# Side-chain swaps in a minibinder against HrcA

The target is the heat-inducible transcription repressor HrcA from the Bacteroidota/Chlorobiota group, and the binder is an 82-residue minibinder. All structures and binding outcomes here are computed rather than measured.

Target sequence: MSFMEYPELSQREKEVLQFIIQDFIKTASPVASRSLVSHHQLNVSSATVRNAMNSLETKGFLDHPHTSAGRVPTDMGYRFYVHSLMHYDRLTRQEQQQLDRITARFSNDIDDGVITAARLLARLSNLLAVVVAPKLANGIFNKLEIISLSSTRLLIVLTIQSGLAKTVNIEVESEISRGDLDRASAFLNDRLQGQKLSDIARHIADMLRDYEYEDRSGLVRVFIDSADTIFEDQHVRKFHFGGAEYIAMQPEFSDLSQYRSIVELIEDEDMIIHLLENQERGVSDSEVRVRIGSEHNIQQIEQCSVVSASYTLGSVTGTIGLVGPKRMNYPRMIALVEQLANRFNKAKFDY

Starting design: MNYSFDDDLGIKKAEVEEDEDGNITATAEFPDGEIVLSKSSDGSMSLEFNGEPVYVQSEGALPILLIIIKSFVRAEQRAALQ

Modelled complex:
Amino acid sequence: MSFMEYPELSQREKEVLQFIIQDFIKTASPVASRSLVSHHQLNVSSATVRNAMNSLETKGFLDHPHTSAGRVPTDMGYRFYVHSLMHYDRLTRQEQQQLDRITARFSNDIDDGVITAARLLARLSNLLAVVVAPKLANGIFNKLEIISLSSTRLLIVLTIQSGLAKTVNIEVESEISRGDLDRASAFLNDRLQGQKLSDIARHIADMLRDYEYEDRSGLVRVFIDSADTIFEDQHVRKFHFGGAEYIAMQPEFSDLSQYRSIVELIEDEDMIIHLLENQERGVSDSEVRVRIGSEHNIQQIEQCSVVSASYTLGSVTGTIGLVGPKRMNYPRMIALVEQLANRFNKAKFDY
Amino acid sequence: MNYSFDDDLGIKKAEVEEDEDGNITATAEFPDGEIVLSKSSDGSMSLEFNGEPVYVQSEGALPILLIIIKSFVRAEQRAALQ
């Protein structure tokens, strides 16, 4: 508990903070003590509630906008709400059925499933949804198959232990006999089994040194020279977005400068990876992560919160997330992200 | 999925047809050739390149190729709806 200590809150202060956040999420309007008393049918006077609100402000959980008598949550207020006050939410049966259909599409075509999932998540949340495809290079080698398409062209089919596959087209100078192809393929599969693809790419020359001098076909040399093409991802990570129009409808993004920050986020691959996949120590890999405003350490998106989770396809990992205003409905957004990630984790590939 | 089929294989155009008996023919064009992948209703598969039979060491690669070609066709269909 070294760095995350909060001032102690009374039971009344906790209740008032929770109700302020619940009301502000719904209205986007500063919350007054009188409205809390009437809306939540509190058994105390407005003055008692106002005193709790003043204490919360002094402790850094609420802020007082200059033009309003009401209060708004601070980033610390939202963090305490998420960590200590909110109740876990559940999806409706209809929502669960919609997510189940994505799982079926995901098993048939990962790209289609990921794209459809991003669109569905955005529609259900009214926020910006982001899905990051996994990197195959982080996967564990399972099997390599070589197809000689012609005297000058090989097709490599590489599978990882998740069941995911990659194909690579390679040009060769001369025809490789069936016998040489079979021997080189057997050797490569034996030597590379169980290795991480990125490690293979880095160390392949050393791994294959013994056989290189005996390989009359030259196929082992082709694999050494083409290692980056075969065992690394040659392209930037793919991102699939949904709901840019939904987040633009939020009151917080009616100003073009604030909406421009969202566009800049979408166009900046390194920022997206940092935002979605950067995890704090002590948080389980299977847990939904929440980043609130200034916690990003990225000034361009200090008006936003992010709810994200990892999904795993065997030995490789992708990420899903929601980006929206700090006043998002955290219990519901967490439930959406968690349930979608769980469906991706259960997806299987049939070859 | 990182299967950008137009990047990894260089596919320019692809087509998949299934008849009433469940036989599938998947065609993928490259700049310098054409793959034709056939799957009969009994599950047997074969591959041709530029009209000539292709040696396949193991049958495991062909189902994967079929999935990749189908995904390319689906991606083309999505782009056409734009």

The starting binder lies across the target's strands. Binder I35, F49 and V54 gather around target L149, while binder L47, V56 and A61 cover target I147. Further along the binder's helix, R74 and R78 form salt bridges with target D109 and D112. Each step modifies the best design so far, called the reference, and is compared with it.

## Step 1: V54M

Engineered into the reference, V54M is predicted to loosen binding. The binder's loop valine rests against target L149, and the methionine variant cannot be placed reliably. The longer side chain may not fit, and the swap is dropped.

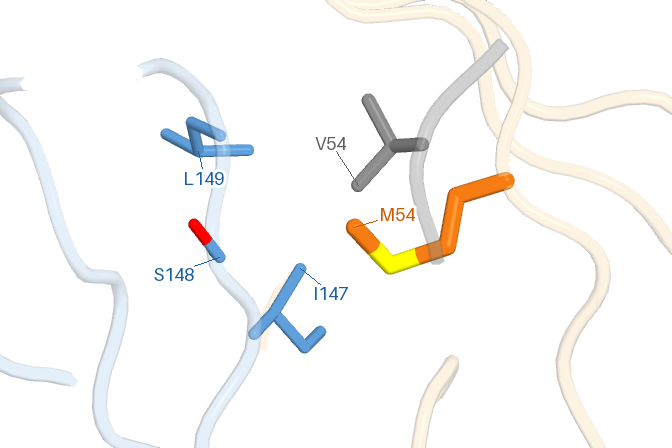
V54M laid onto the reference pose, with the old side chain gray, the new one orange and target I147, S148 and L149 blue. Dashes in these pictures mark polar contacts in a single prediction; only those that persist from model to model count as bonds in the text.

## Step 2: V54L

Introduced into the reference, V54L produces a predicted loss in binding. Leucine is hydrophobic like the valine that meets target L149, yet no dependable pose emerges. Space again seems the likelier limit, and valine stays.

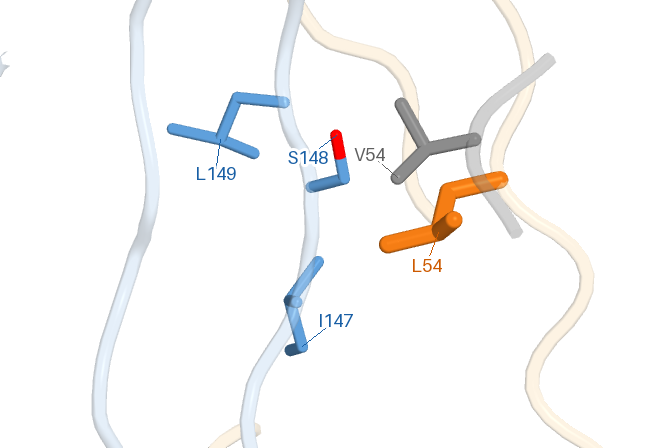
V54L laid onto the reference pose beside target I147, S148 and L149.

## Step 3: L47F

For the binder carrying L47F, modelled association is disfavored relative to the reference. The strand leucine touches target I147, whereas the variant's placement is uncertain. A rigid ring may be too bulky here, and the swap is set aside.

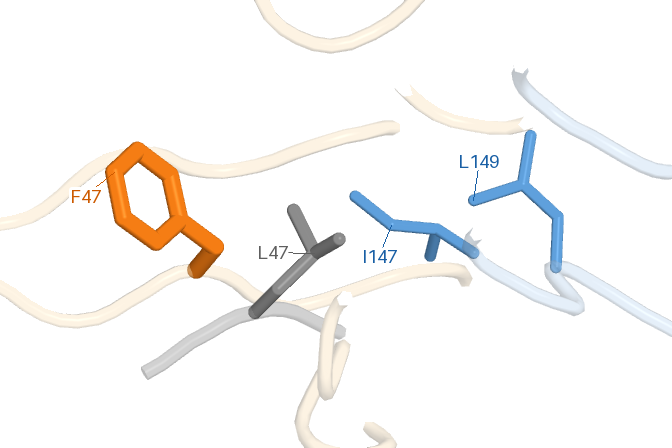
L47F laid onto the reference pose beside target I147 and L149.

## Step 4: Y55L

The Y55L variant is predicted to perform worse than the reference. The binder's loop tyrosine lies against target R178 and hydrogen-bonds to it. The variant has no trustworthy pose, plausibly because leucine lacks both ring and hydroxyl. Tyrosine stays.

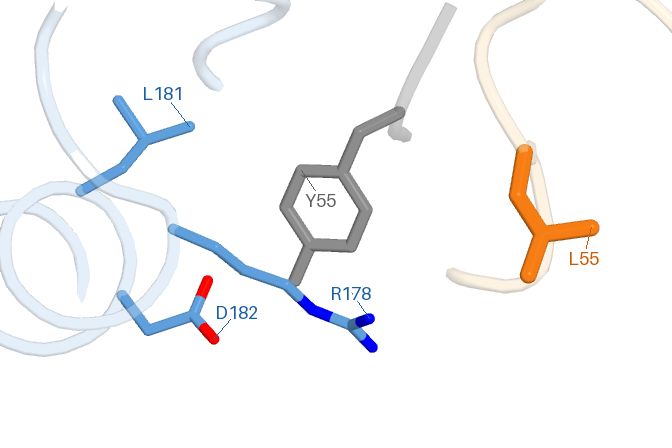
Y55L laid onto the reference pose near target R178, L181 and D182.

## Step 5: I67R

The sequence containing I67R is predicted to bind far more tightly. Isoleucine at this helix position has no lasting target contact, but arginine reaches target Y351 and hydrogen-bonds to the backbone of target G163. The pose shifts, bringing binder Y3 against target K238 and binder F5 against target L164 and Y311. A longer, unbranched side chain appears to span a gap that isoleucine cannot. I67R is carried forward.

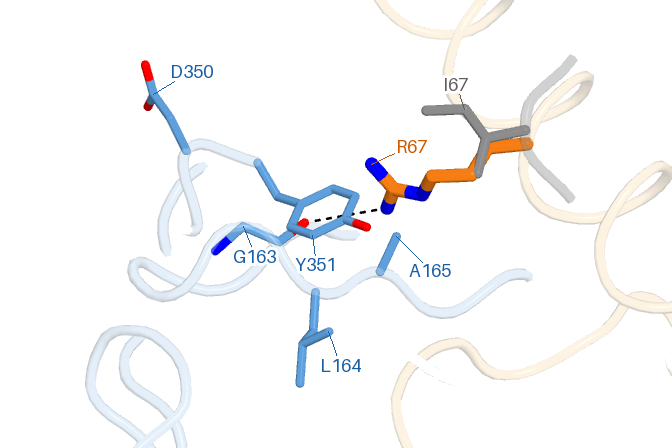
I67R with target G163, L164, A165, D350 and Y351.

## Step 6: D6P+R78K

Built into the reference, D6P+R78K greatly loosens computed binding. Binder loop residue D6 hydrogen-bonds to the backbone of target A165, while proline touches target K238 instead. On the helix, binder R78 rests on target I115, while lysine ends up near the like charge of target R119. The pose shifts, and binder Y3 and F5 lose contacts. The missing bond and charge repulsion could both contribute, and neither swap is kept.

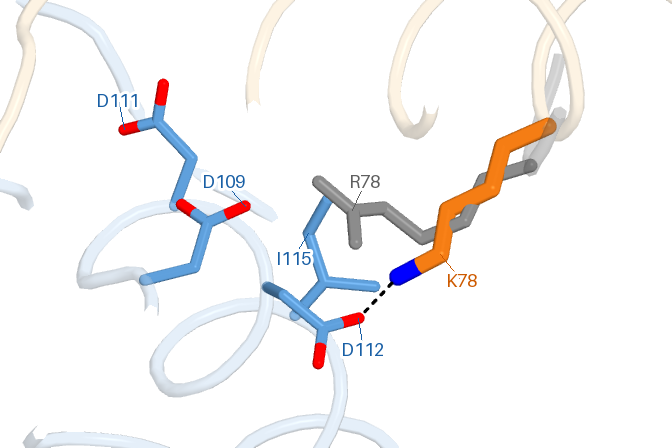
R78K with target D109, D111, D112 and I115.

## Step 7: R74K

Introducing R74K produces a large loss in predicted binding. The helix arginine lies against target D109 in a salt bridge, whereas lysine only grazes target N108 and D109. Binder Y3, F5 and D6 also lose contacts. Since the charge is unchanged, arginine's reach and broad guanidinium group probably matter. R74 stays.

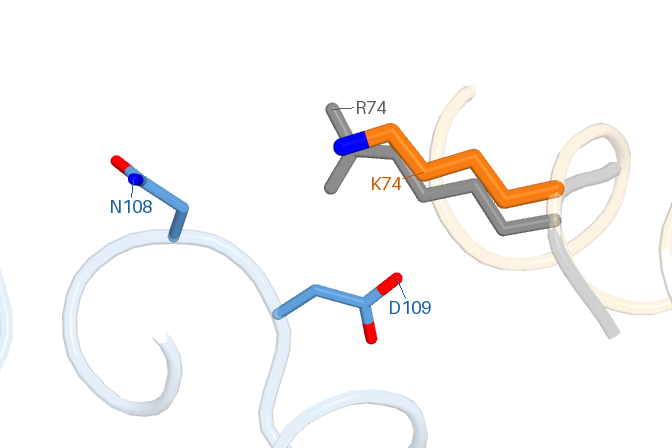
R74K with target N108 and D109.

## Step 8: Y3I+Q57L

With Y3I+Q57L, modelled association is strongly disfavored. In the reference's loops, Y3 leans on target K238, and Q57 brushes target I146, D182 and S185. The variant cannot be placed with confidence. Losing the ring or setting leucine beside polar residues might be responsible, but this step cannot separate the two. Both are dropped.

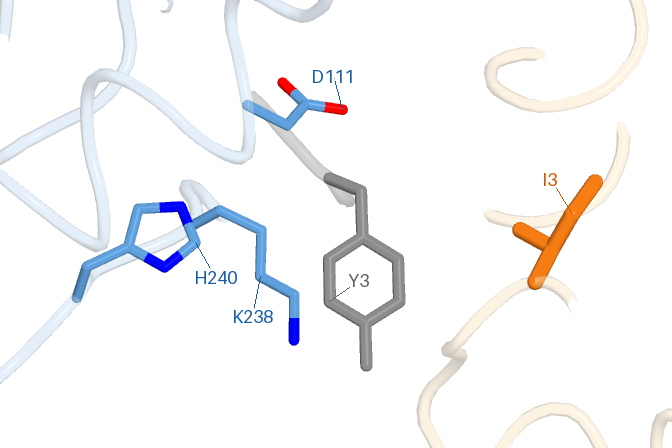
Y3I laid onto the reference pose near target D111, K238 and H240.

## Step 9: L9Q+G60R

The L9Q+G60R variant is predicted to perform far worse than the reference. Binder loop residue L9 contacts target L155 and T167, with a backbone hydrogen bond to the latter, while binder G60 on the helix scarcely meets target E145. No reliable pose results. Glutamine may weaken a nonpolar contact, or arginine may crowd the helix. Neither is kept.

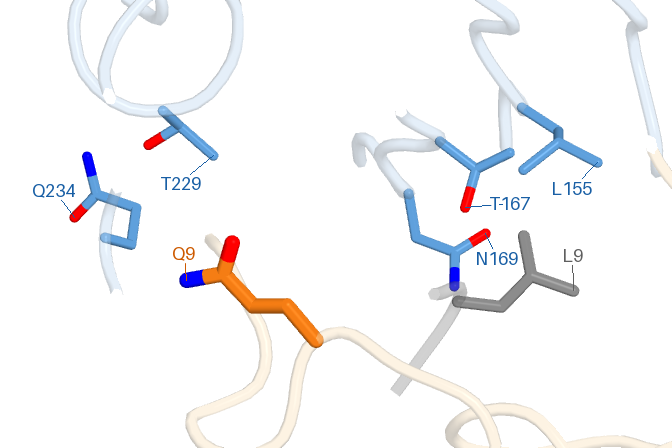
L9Q laid onto the reference pose near target L155, T167 and N169.

## Step 10: L9R+G60S

The sequence containing L9R+G60S is expected to bind far more loosely. Its placement is unresolved, so nothing shows what replaces leucine's contacts with target L155 and T167, or how serine meets target E145. A long polar residue at binder position 9 is a suspect shared with the previous step, though neither step isolates it. The reference stands.

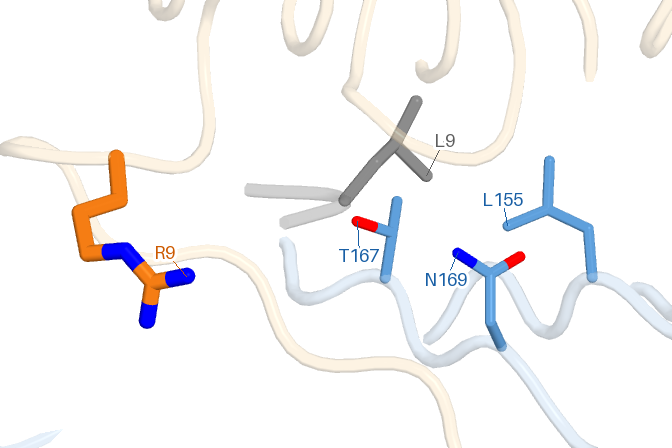
L9R laid onto the reference pose near target L155, T167 and N169.

## Step 11: V54A+G60S

Engineered into the reference, V54A+G60S tightens predicted binding. Alanine keeps valine's contact with target L149, and serine hydrogen-bonds to target K143 and E145, where glycine hardly engaged. As the pose shifts, binder Y55 pairs backbones with target S148, binder I35 meets target L149, and binder F5 trades several contacts for target K238.

A smaller residue at 54 and a hydroxyl at 60 may both help, and both are carried forward. The result also points toward L9R as the liability in step 10.

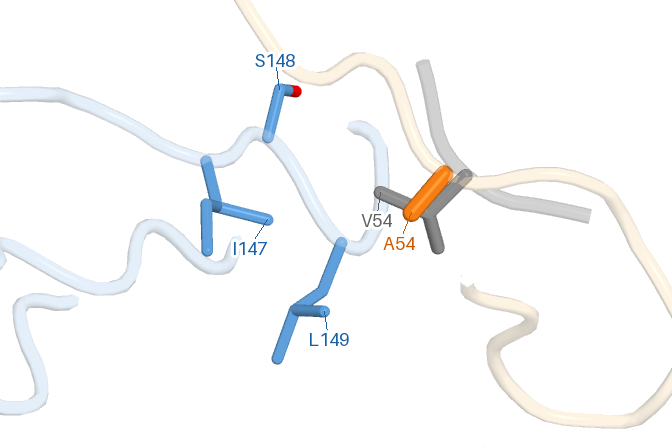
V54A with target I147, S148 and L149.

## Step 12: I68Q

Introduced into the reference, I68Q produces a gain in computed binding. At this helix position, glutamine keeps isoleucine's contact with target T167 and adds a hydrogen bond, suggesting that an amide better suits the partly polar threonine. Binder F30 gains contact with target L155, and binder Q57 pairs backbones with target I146, although binder R67 loses a bond to the backbone of target D350. I68Q is carried forward.

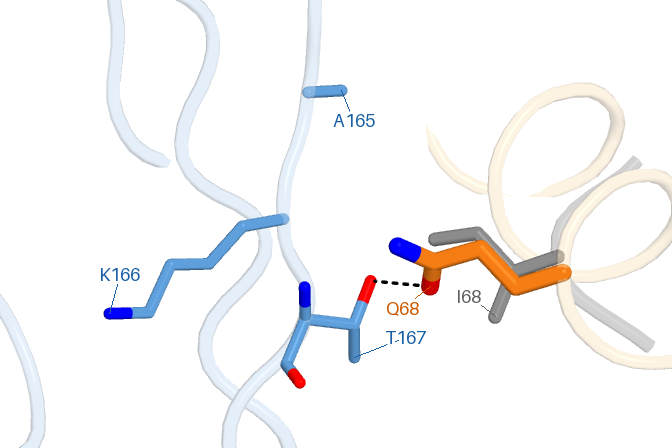
I68Q with target A165, K166 and T167.

## Step 13: L9T

For the binder carrying L9T, predicted association is on par with the reference. Like leucine, threonine touches target T167 and bonds through its backbone to target N169, though binder Q57 loses its backbone pairing. Some polarity seems tolerable here in a compact side chain. The reference keeps leucine.

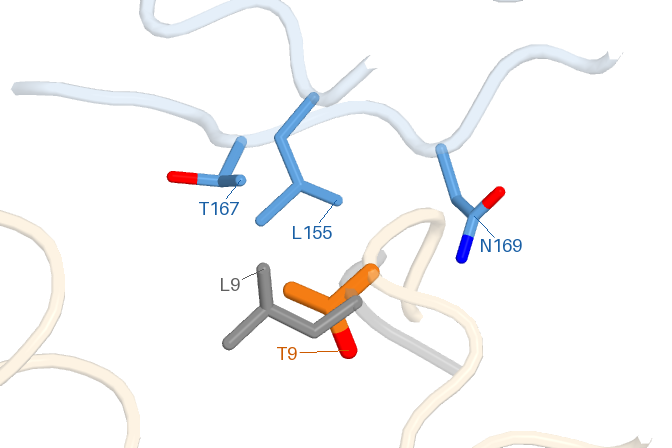
L9T with target L155, T167 and N169.

## Step 14: M1V+R67M

The M1V+R67M variant is predicted to perform about as well as the reference. Binder M1 only skims target F241 and I266, and valine finds no stable partner. Methionine at 67 retains arginine's contact with target Y351 and adds target N108, while binder F30 and Q57 lose their step 12 gains. This hints that reach matters more than charge at 67. Neither swap is adopted.

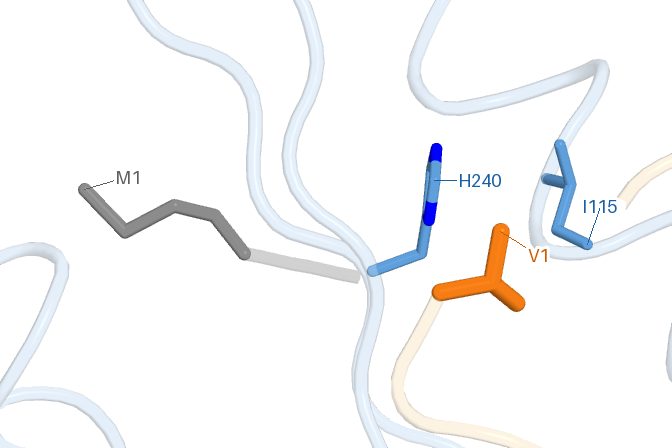
M1V, with the old binder laid onto the new pose, near target I115 and H240.

## Step 15: A61M

The sequence containing A61M is predicted to bind more loosely. The helix alanine nestles among target E145, I147 and V157, with a backbone hydrogen bond to E145. Methionine extends to target K143, L144 and T159 but gives up that bond and the I147 contact. Binder V56 also leaves target I147, and binder Q57 loses its backbone pairing. The bulk probably disrupts a close fit, and alanine stays.

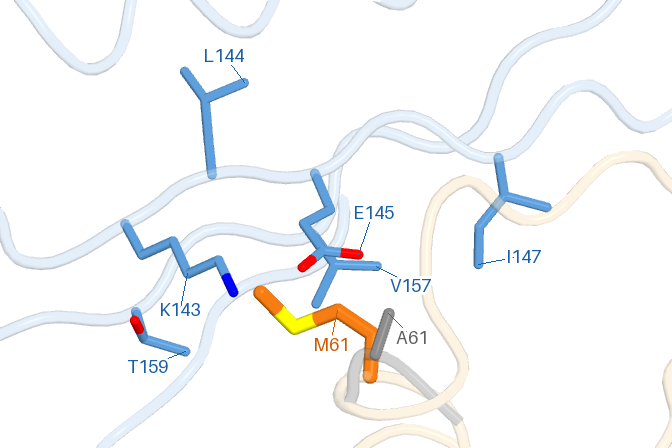
A61M with target K143, L144, E145, I147, V157 and T159.

## Step 16: Y3I

Built into the reference alone, Y3I preserves modelled binding. Neither tyrosine nor isoleucine holds a persistent target contact. This casts suspicion on Q57L in step 8, although binder Y3 still touched target K238 in that earlier reference. The swap is not kept.

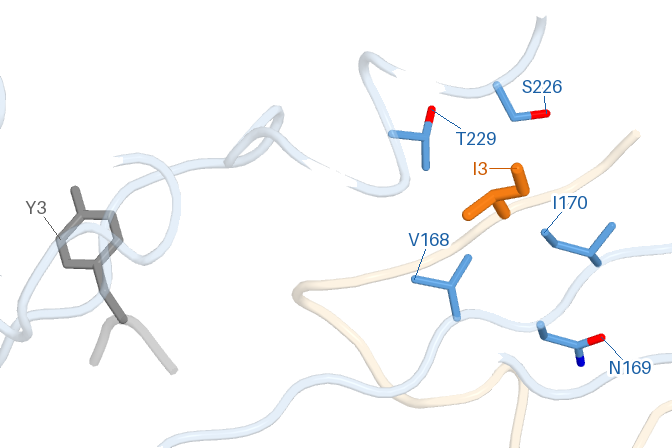
Y3I, with the old binder laid onto the new pose, near target V168, N169, I170, S226 and T229.

## Step 17: Y3F

Introducing Y3F produces no net change in predicted binding. Unlike the unengaged tyrosine, phenylalanine settles against target I110, D111, V114 and A133. Binder F5 also meets target I110, and binder D7 forms a salt bridge with target K238. These added contacts do not explain the flat outcome, and the reference stands.

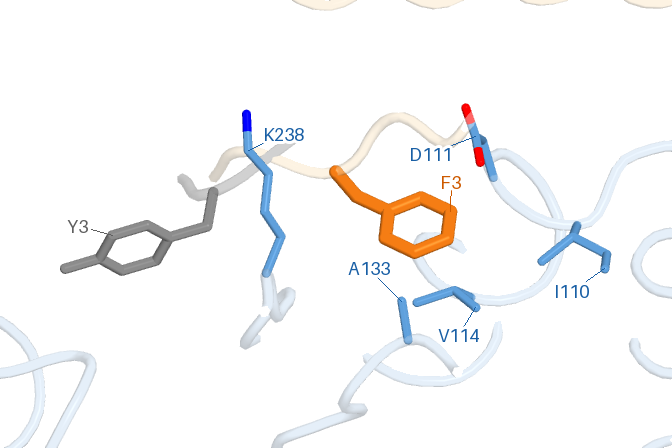
Y3F, with the old binder laid onto the new pose, near target I110, D111, V114, A133 and K238.

## The final design

The best design carries V54A+G60S+I67R+I68Q. It is predicted to bind far better than the start, and its interface is modelled with confidence.

Final sequence: MNYSFDDDLGIKKAEVEEDEDGNITATAEFPDGEIVLSKSSDGSMSLEFNGEPAYVQSESALPILLRQIKSFVRAEQRAALQ

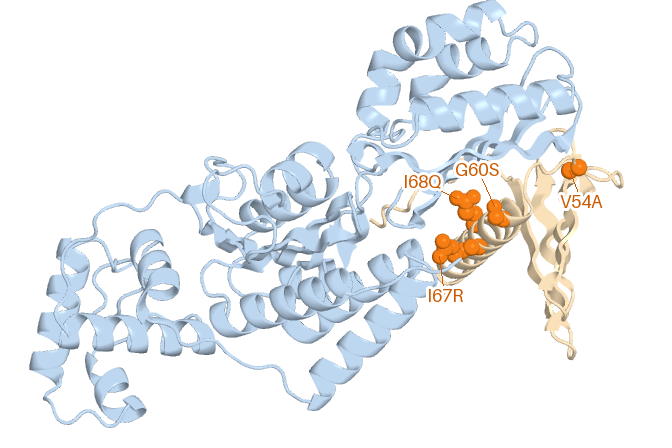
The final complex, with the target pale blue, the binder pale orange and the side chains that differ from the start as orange spheres.

## What HrcA wants from a binder

The predictions favor modestly sized nonpolar side chains over target I147, L149 and V157: leucine at binder position 47, a small residue at 54 and alanine at 61. Beside them, binder Y55 and Q57 pair backbones with the target strand and hydrogen-bond to target D182.

Along the binder's helix, they favor a long side chain at 67 to reach target Y351, glutamine at 68 for target T167, and arginine at 74 for target D109. Serine at 60 bonds to target K143 and E145, though it appears in a predicted gain only alongside V54A. Binder positions 1 and 3 look permissive in the final design, and position 9 accepts leucine or threonine.

The predictions argue against added bulk at binder positions 47, 54 and 61, leucine at 55 and lysine at 74. On evidence from paired swaps only, they also caution against proline at 6, long polar residues at 9, leucine at 57, arginine at 60 and lysine at 78.